# Fitting a minibinder to a BadM/Rrf2 family regulator

How does a small protein grip a surface that is both oily and charged? That was the problem posed by this site on a bacterial BadM/Rrf2 family transcriptional regulator, where leucines and alanines lay among acidic side chains and exposed loops. Covering nonpolar surface is generally favorable, but polar groups that lose their water need new partners.

The structures and binding effects described here were all computed, not measured.

The target sequence: MRMTLHTDYALRMLIYVAARQNGVCTVNDVAKAYGLSRNHLLKVAQTLRDLGLVETTRGRAGGIRLAKPPAEIAIGALVRATEEDFSLAECMQANGRACAISPACRLKGMLHEALAAFLTVLDKYTLADIIQNKAVLGSLLRIDAQAA

The starting binder: GDEPYIQELSEEQKRENRRVKFRIGMIALRYRRVLAENPDLLHFIISVLEKISAGYKYARLREAIEEFLEKYKGHPNAPEWRKILNQVYKLLQ

Backbone model:
């Protein structure tokens, strides 16, 4: 299982927006800070807005801000929403081929347990847990220089 | 196997599926201790997420919830599992 770029960029955008003092940034600010494609981040911003995690506004003072406190932004819920494939093997897919040993297969059960453990770990964390070092993150992302 | 219950997903349906999966994730977070103690329930909720992503019709997923709850109606924790899964069921409209 490999986290998609869409999920990765959604997490990075949330980190940037949460680290931003005074609340509002543009998608271009996020793109510059991480060296990422603006076009990809526009799609990511739309996803986060659809999930109610960010708000967007138009105009000169417009931009993107968090729609909820960081402590209310659950990492495991975001990953579940933005990932499309949780299968660790072909036989776990909803339309997957039957394996010759499926009637007696213990490996499938073990892989289901591993997936459950992955999600259980993520469910321990919110965005607030990620940004505990907000001042350091702001410095690395050069947010203070942009906000000035 | 259940190809008649799988639909081709429009972009609007993909967006709706993300919202529903997010809300299921919020339910999972709220009840994470119950889920950690009840792996059959946890695995079932994960299977619902996978089937949403695969394009299963929501009516079929509601039927799956009903079947799961009937299967486990004698379980000591069945009332609590019903409480949790009714919230998931409500999202699958």

The binder met the target through two helices. Each candidate was made from the running best and compared with it, and every edit names a binder position.

## 1. Arg18Leu/Lys21His

We begin on the binder's first helix, where Arg18 and Lys21 both formed salt bridges with target Glu84. Lys21 also touched the target's Ala81 and hydrogen-bonded to its Glu83 backbone. Honestly, the prediction looked like a large step backward. No reliable bound arrangement emerged. Lost polar contacts may have mattered, but this pair alone could not show which edit was responsible.

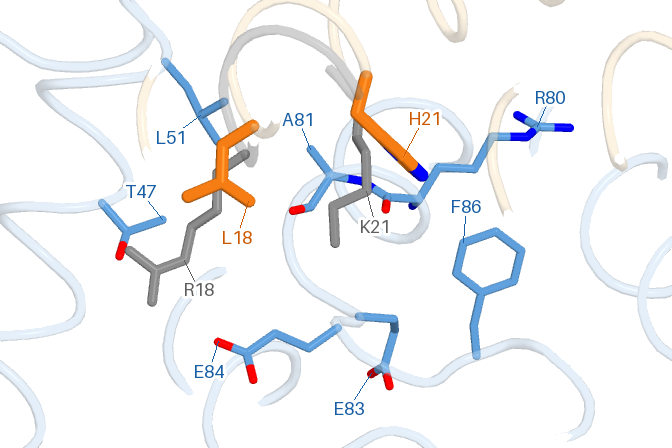
Arg18Leu/Lys21His, with old side chains in gray, new ones in orange, and target residues including Ala81, Glu83 and Glu84 in blue. These views use one predicted model apiece and draw its polar contacts as dashes; the discussion ignores those that don't recur across predictions.

## 2. Arg15Tyr/Arg18Leu

Binder Arg15 lay against target Asp50 in a salt bridge, while Arg18 paired with target Glu84. Should the binder carry both edits, its affinity was predicted to fall sharply. The candidate could not be placed with confidence. Perhaps giving up both positive charges near acidic partners was too costly, or a new side chain fitted poorly.

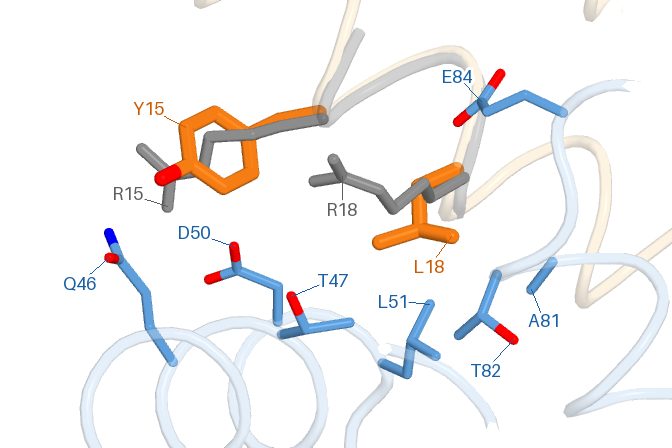
Arg15Tyr/Arg18Leu laid onto the earlier pose, near target Asp50 and Glu84.

## 3. Leu42His

Over on the second helix, binder Leu42 rested on target Ala116. The thing to know about Leu42His is that it greatly strengthened the modelled interaction, making this the running best. Histidine, though more polar, rested on the same alanine, so the contacts did not explain the gain.

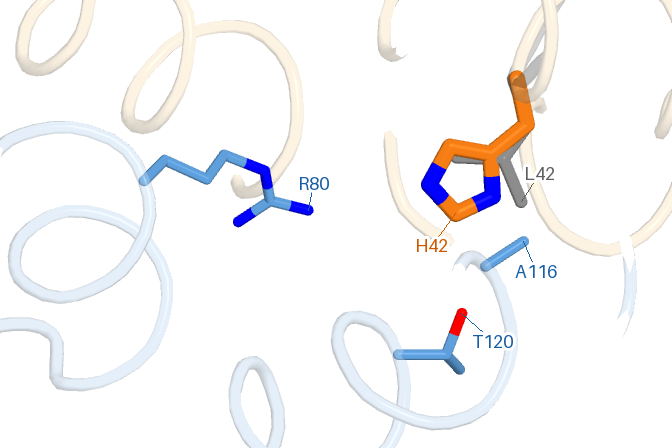
Leu42His beside target Arg80, Ala116 and Thr120.

## 4. Arg18Tyr/Phe22Ile

Binder Arg18 paired with target Glu84, and Phe22 nestled among the target's Leu51, Leu53, Ala77, Leu78 and Ala81. Set against the running best, this candidate was predicted to underperform badly. Its position on the target was uncertain. A shorter, branched isoleucine might fill that nonpolar patch less well than a ring, although neither edit was tested alone.

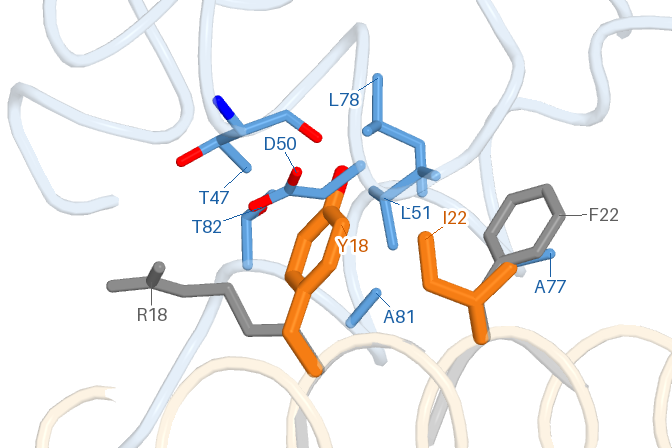
Arg18Tyr/Phe22Ile superimposed on the earlier pose, with target Leu51, Ala77, Leu78 and Ala81.

## 5. Ile46Val

Binder Ile46 spanned Leu115, Ala116 and Leu119 on a target helix. Looking at Ile46Val, the computed binding verdict was unfavorable. Valine reached only target Leu115. It is just one carbon smaller, but that carbon apparently helped cover the patch.

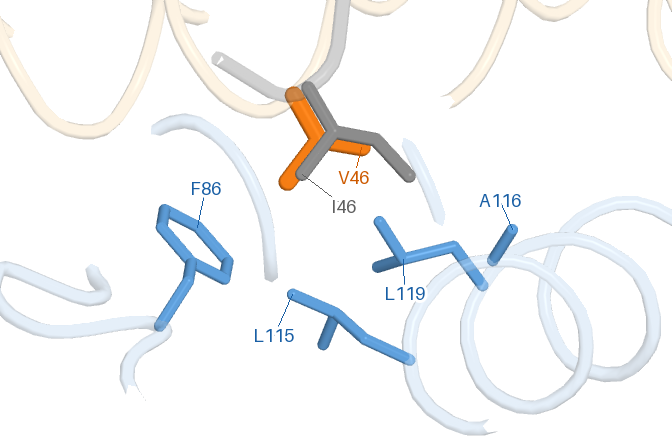
Ile46Val facing target Leu115, Ala116 and Leu119.

## 6. Glu3Thr/His42Tyr

Glu3, in a binder loop, had no lasting contact with the target, while His42 touched target Ala116. Honestly, this mutant looked like a major setback in the prediction.

Thr3 made no lasting contact either, but Tyr42 hydrogen-bonded to target Thr120 and Asp123, and the binder shifted. Its Lys21 gained a hydrogen bond to the target's Arg80 backbone. Meanwhile, its Arg15 lost the bridge to target Asp50, and its Met26 and Leu29 came away from target Ala77 and Asp123. The longer tyrosine may have gained bonds at the expense of the overall fit, though its effect was not isolated.

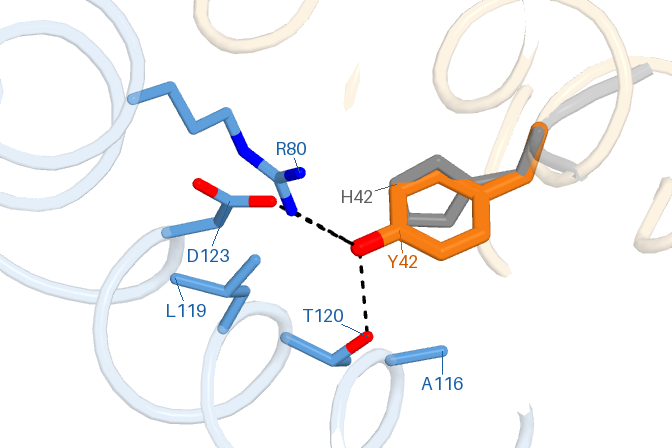
His42Tyr, with the old binder laid onto the new pose, near target Ala116, Thr120 and Asp123.

## 7. Pro39Leu/Ser53Asn

On the binder's second helix, Pro39 had no regular target partner, while Ser53 touched target Glu84 and hydrogen-bonded to its backbone. With these edits aboard, the binder's affinity was expected to rise, and both were carried forward. Leu39 reached target Glu113, and Asn53 kept serine's contacts. Extra packing, or a steadier helix without proline, could explain the gain, but the credit belonged to the pair.

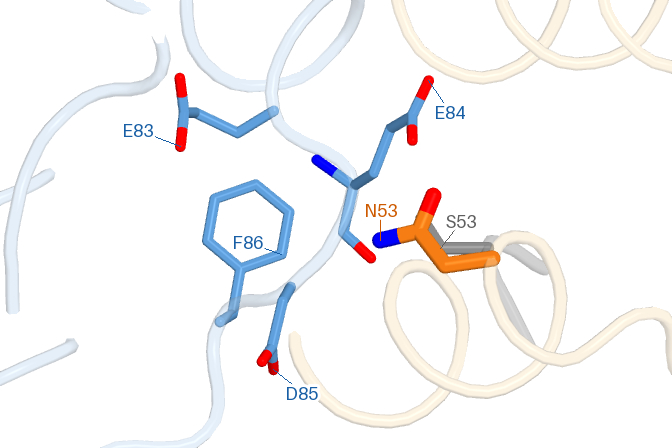
Ser53Asn alongside target Glu83, Glu84, Asp85 and Phe86.

## 8. Lys21His

Binder Lys21 now leaned on target Ala81 and hydrogen-bonded to the target backbone at Ala81 and Glu83. The thing to know here is that Lys21His severely weakened the predicted interaction. No dependable complex emerged. Histidine, shorter and usually neutral, probably could not serve those backbone carbonyls as lysine's charged tip did. This edit might also have been enough to sink the first candidate.

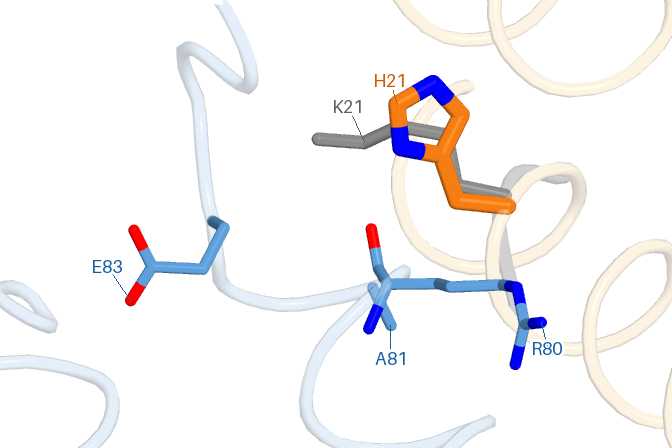
Lys21His near target Arg80, Ala81 and Glu83.

## 9. Tyr56Leu

From a binder loop, Tyr56 hydrogen-bonded to the backbone of target Ala94. In predicted standing, Tyr56Leu roughly matched the running best, and it was not kept. Leucine found no steady partner, and binder Arg18 lost its bridge to target Glu84. Apparently neither lost contact contributed much.

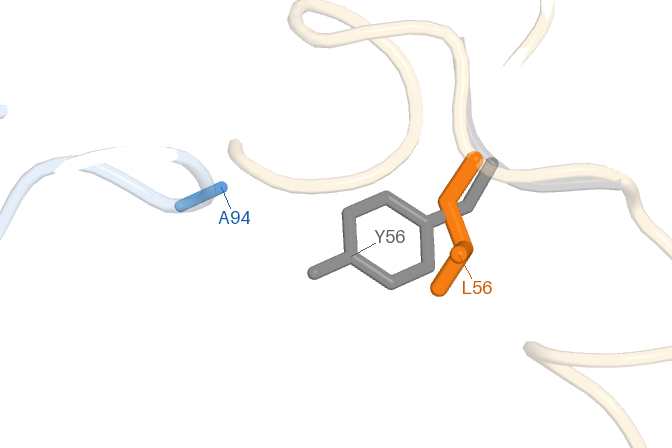
Tyr56Leu with target Ala94.

## 10. Arg15Asn/Arg19Phe

Binder Arg15 touched target Gln46 and formed a salt bridge with target Asp50, against which binder Arg19 also lay. For this pair, the modelled verdict was strongly unfavorable. Asn15 only grazed target Asp50, and Phe19 scarcely reached target Asp50 and Leu51. Removing both arginines plausibly left the aspartate without a compensating charge.

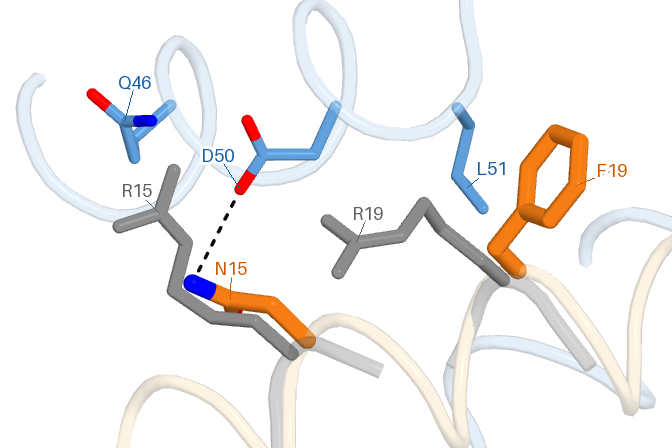
Arg15Asn/Arg19Phe opposite target Gln46, Asp50 and Leu51.

## 11. Arg18Ile

In the running best, Arg18 still bridged to target Glu84. Honestly, the Arg18Ile prediction looked like a wash, and arginine stayed. Isoleucine settled against target Thr47, Leu51 and Ala81, so new packing may have offset a salt bridge of modest value.

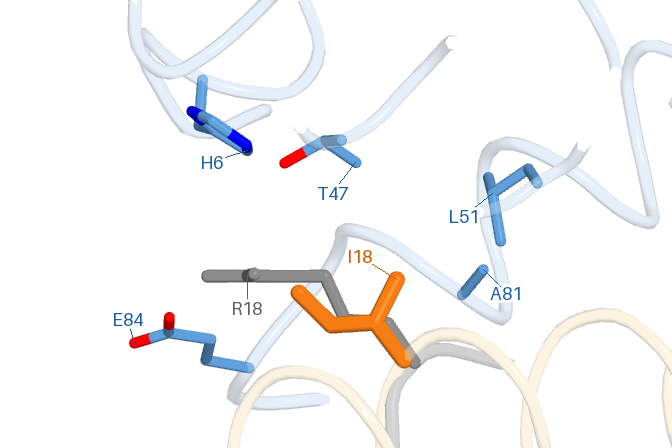
Arg18Ile among target Thr47, Leu51, Ala81 and Glu84.

## 12. Lys21Tyr

Binder Lys21, remember, touched target Ala81 and bonded to the backbone there and at target Glu83. Should tyrosine take its place, affinity was predicted to drop steeply. There was no trustworthy placement to inspect. As with histidine, a rigid ring seemed a poor substitute for a flexible chain ending in a positive charge.

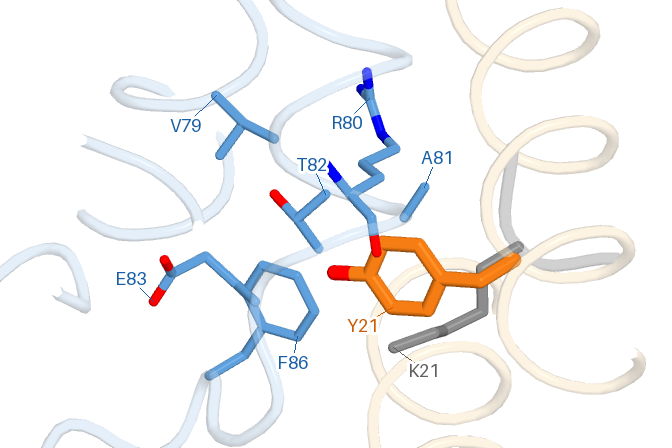
Lys21Tyr overlaid on the earlier pose, with target Arg80, Ala81, Glu83 and Phe86.

## 13. Ile46Ala

Binder Ile46 covered target Leu115, Ala116 and Leu119. What matters about Ile46Ala is that it weakened the computed interaction. Alanine merely brushed target Leu115. Together with valine, this suggested that the position needed nonpolar bulk to reach across the interface.

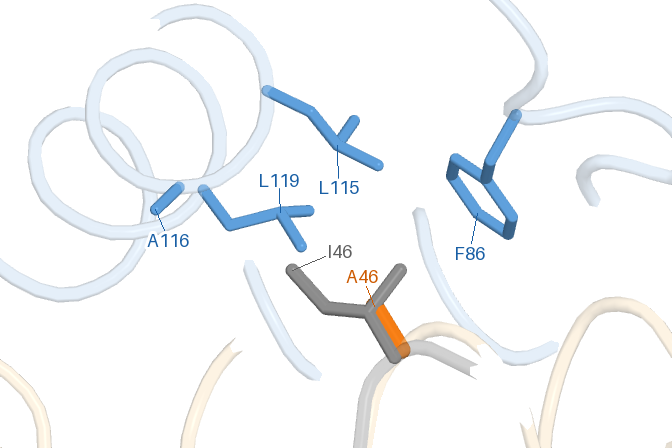
Ile46Ala opposite target Leu115, Ala116 and Leu119.

## 14. Leu29Val

Leu29, on the binder's first helix, lay against target Asp123. Compared with the running best, Leu29Val was predicted to come out ahead, and it was kept. Valine touched target Ala74 as well as Asp123. Binder Arg32 also met that aspartate, and binder His42 gained a hydrogen bond to target Arg80. Here a shorter side chain may have let its neighbors settle closer.

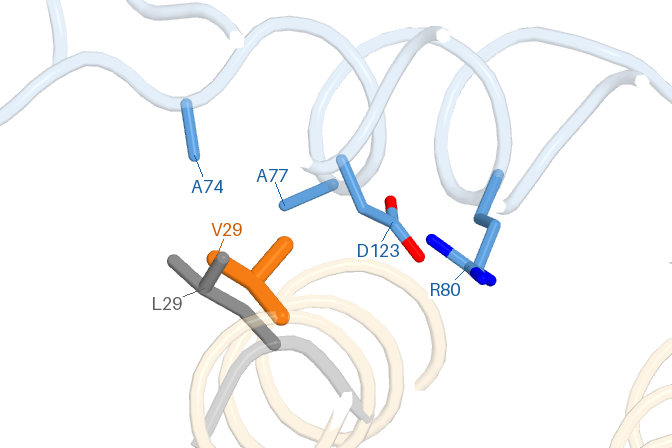
Leu29Val among target Ala74, Ala77, Arg80 and Asp123.

## 15. Phe22Tyr

Binder Phe22 occupied the patch formed by target Leu51, Leu53, Ala77, Leu78 and Ala81. Looking at Phe22Tyr, the predicted verdict was neutral, so phenylalanine remained. Tyrosine touched the same residues, suggesting that the ring did the work and the hydroxyl was tolerated.

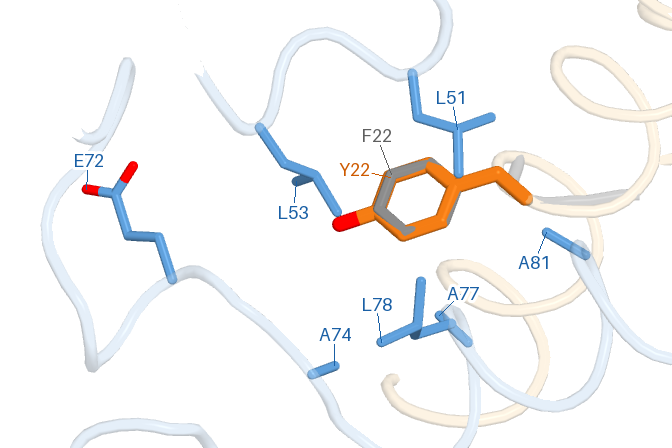
Phe22Tyr with target Leu51, Leu53, Ala77, Leu78 and Ala81.

## 16. Arg15Asn

Binder Arg15 formed a salt bridge with target Asp50. Honestly, the modelled mutant looked about the same, and it was set aside. Asn15 hardly reached that aspartate, but binder Arg19 took over the bridge. Binder Arg18 traded its pairing with target Glu84 for packing against target Leu51 and Ala81. Such cover from Arg19 could explain the contrast with Arg15Asn/Arg19Phe.

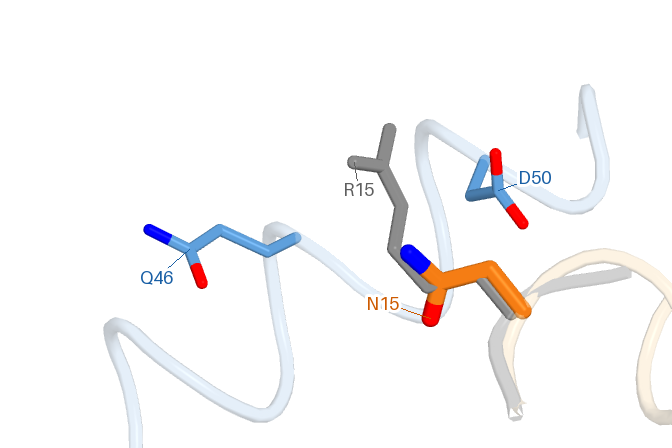
Arg15Asn beside target Gln46 and Asp50.

## 17. Tyr5Asp/Arg19Lys

Tyr5 sat in a binder loop without persistent target contact, and Arg19 rested on target Asp50. With both edits, affinity was expected to hold roughly steady, and the running best stood. Asp5 stayed unengaged, while Lys19 preserved the contact and the charge, which probably sufficed. Elsewhere, binder Arg15 met target Gln46, and binder Ala28 met target Arg80.

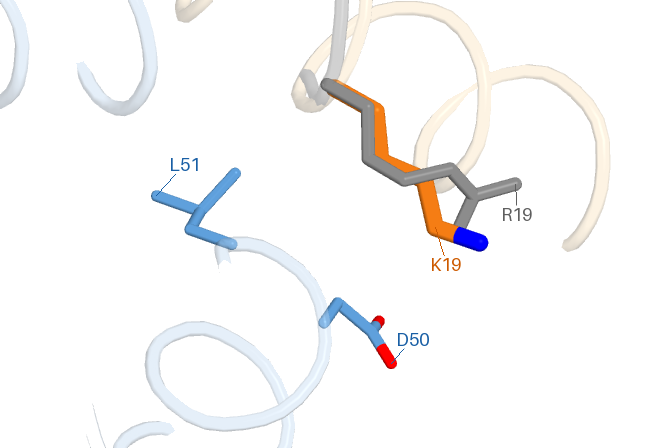
Arg19Lys next to target Asp50 and Leu51.

## What this target wanted

The overall best was candidate 14, carrying Leu29Val/Pro39Leu/Leu42His/Ser53Asn. It was predicted to bind far better than the start, with a confidently modelled interface.

Its sequence: GDEPYIQELSEEQKRENRRVKFRIGMIAVRYRRVLAENLDLHHFIISVLEKINAGYKYARLREAIEEFLEKYKGHPNAPEWRKILNQVYKLLQ

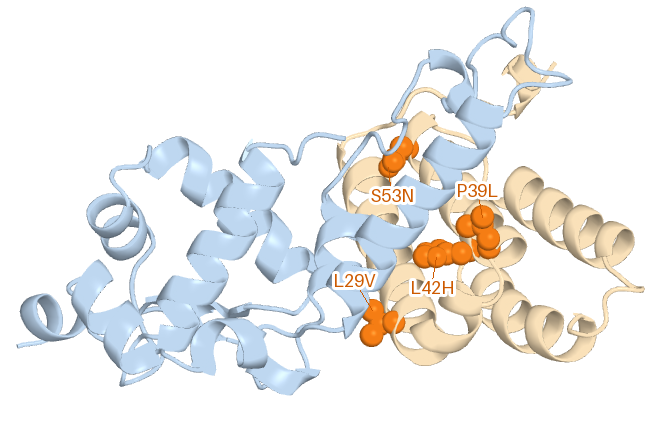
The whole final complex, with the target pale blue, the binder pale orange, and side chains that differ from the start as orange spheres.

On the binder's first helix, the predictions favored lysine at 21 for the target's Ala81 and Glu83 backbone, phenylalanine or tyrosine at 22 for the nonpolar patch, and a compact valine at 29. They also seemed to favor a positive charge at 15 or 19, facing target Asp50, while position 18 accepted arginine or isoleucine.

On the second helix, they favored histidine at 42, near target Arg80 and Ala116, and isoleucine's full reach at 46, across target Leu115, Ala116 and Leu119. Binder Leu39 and Asn53 were favored as a pair.

They argued against rings at 21, smaller side chains at 46, removing both positive charges beside target Asp50 and, less certainly, isoleucine at 22 or tyrosine at 42.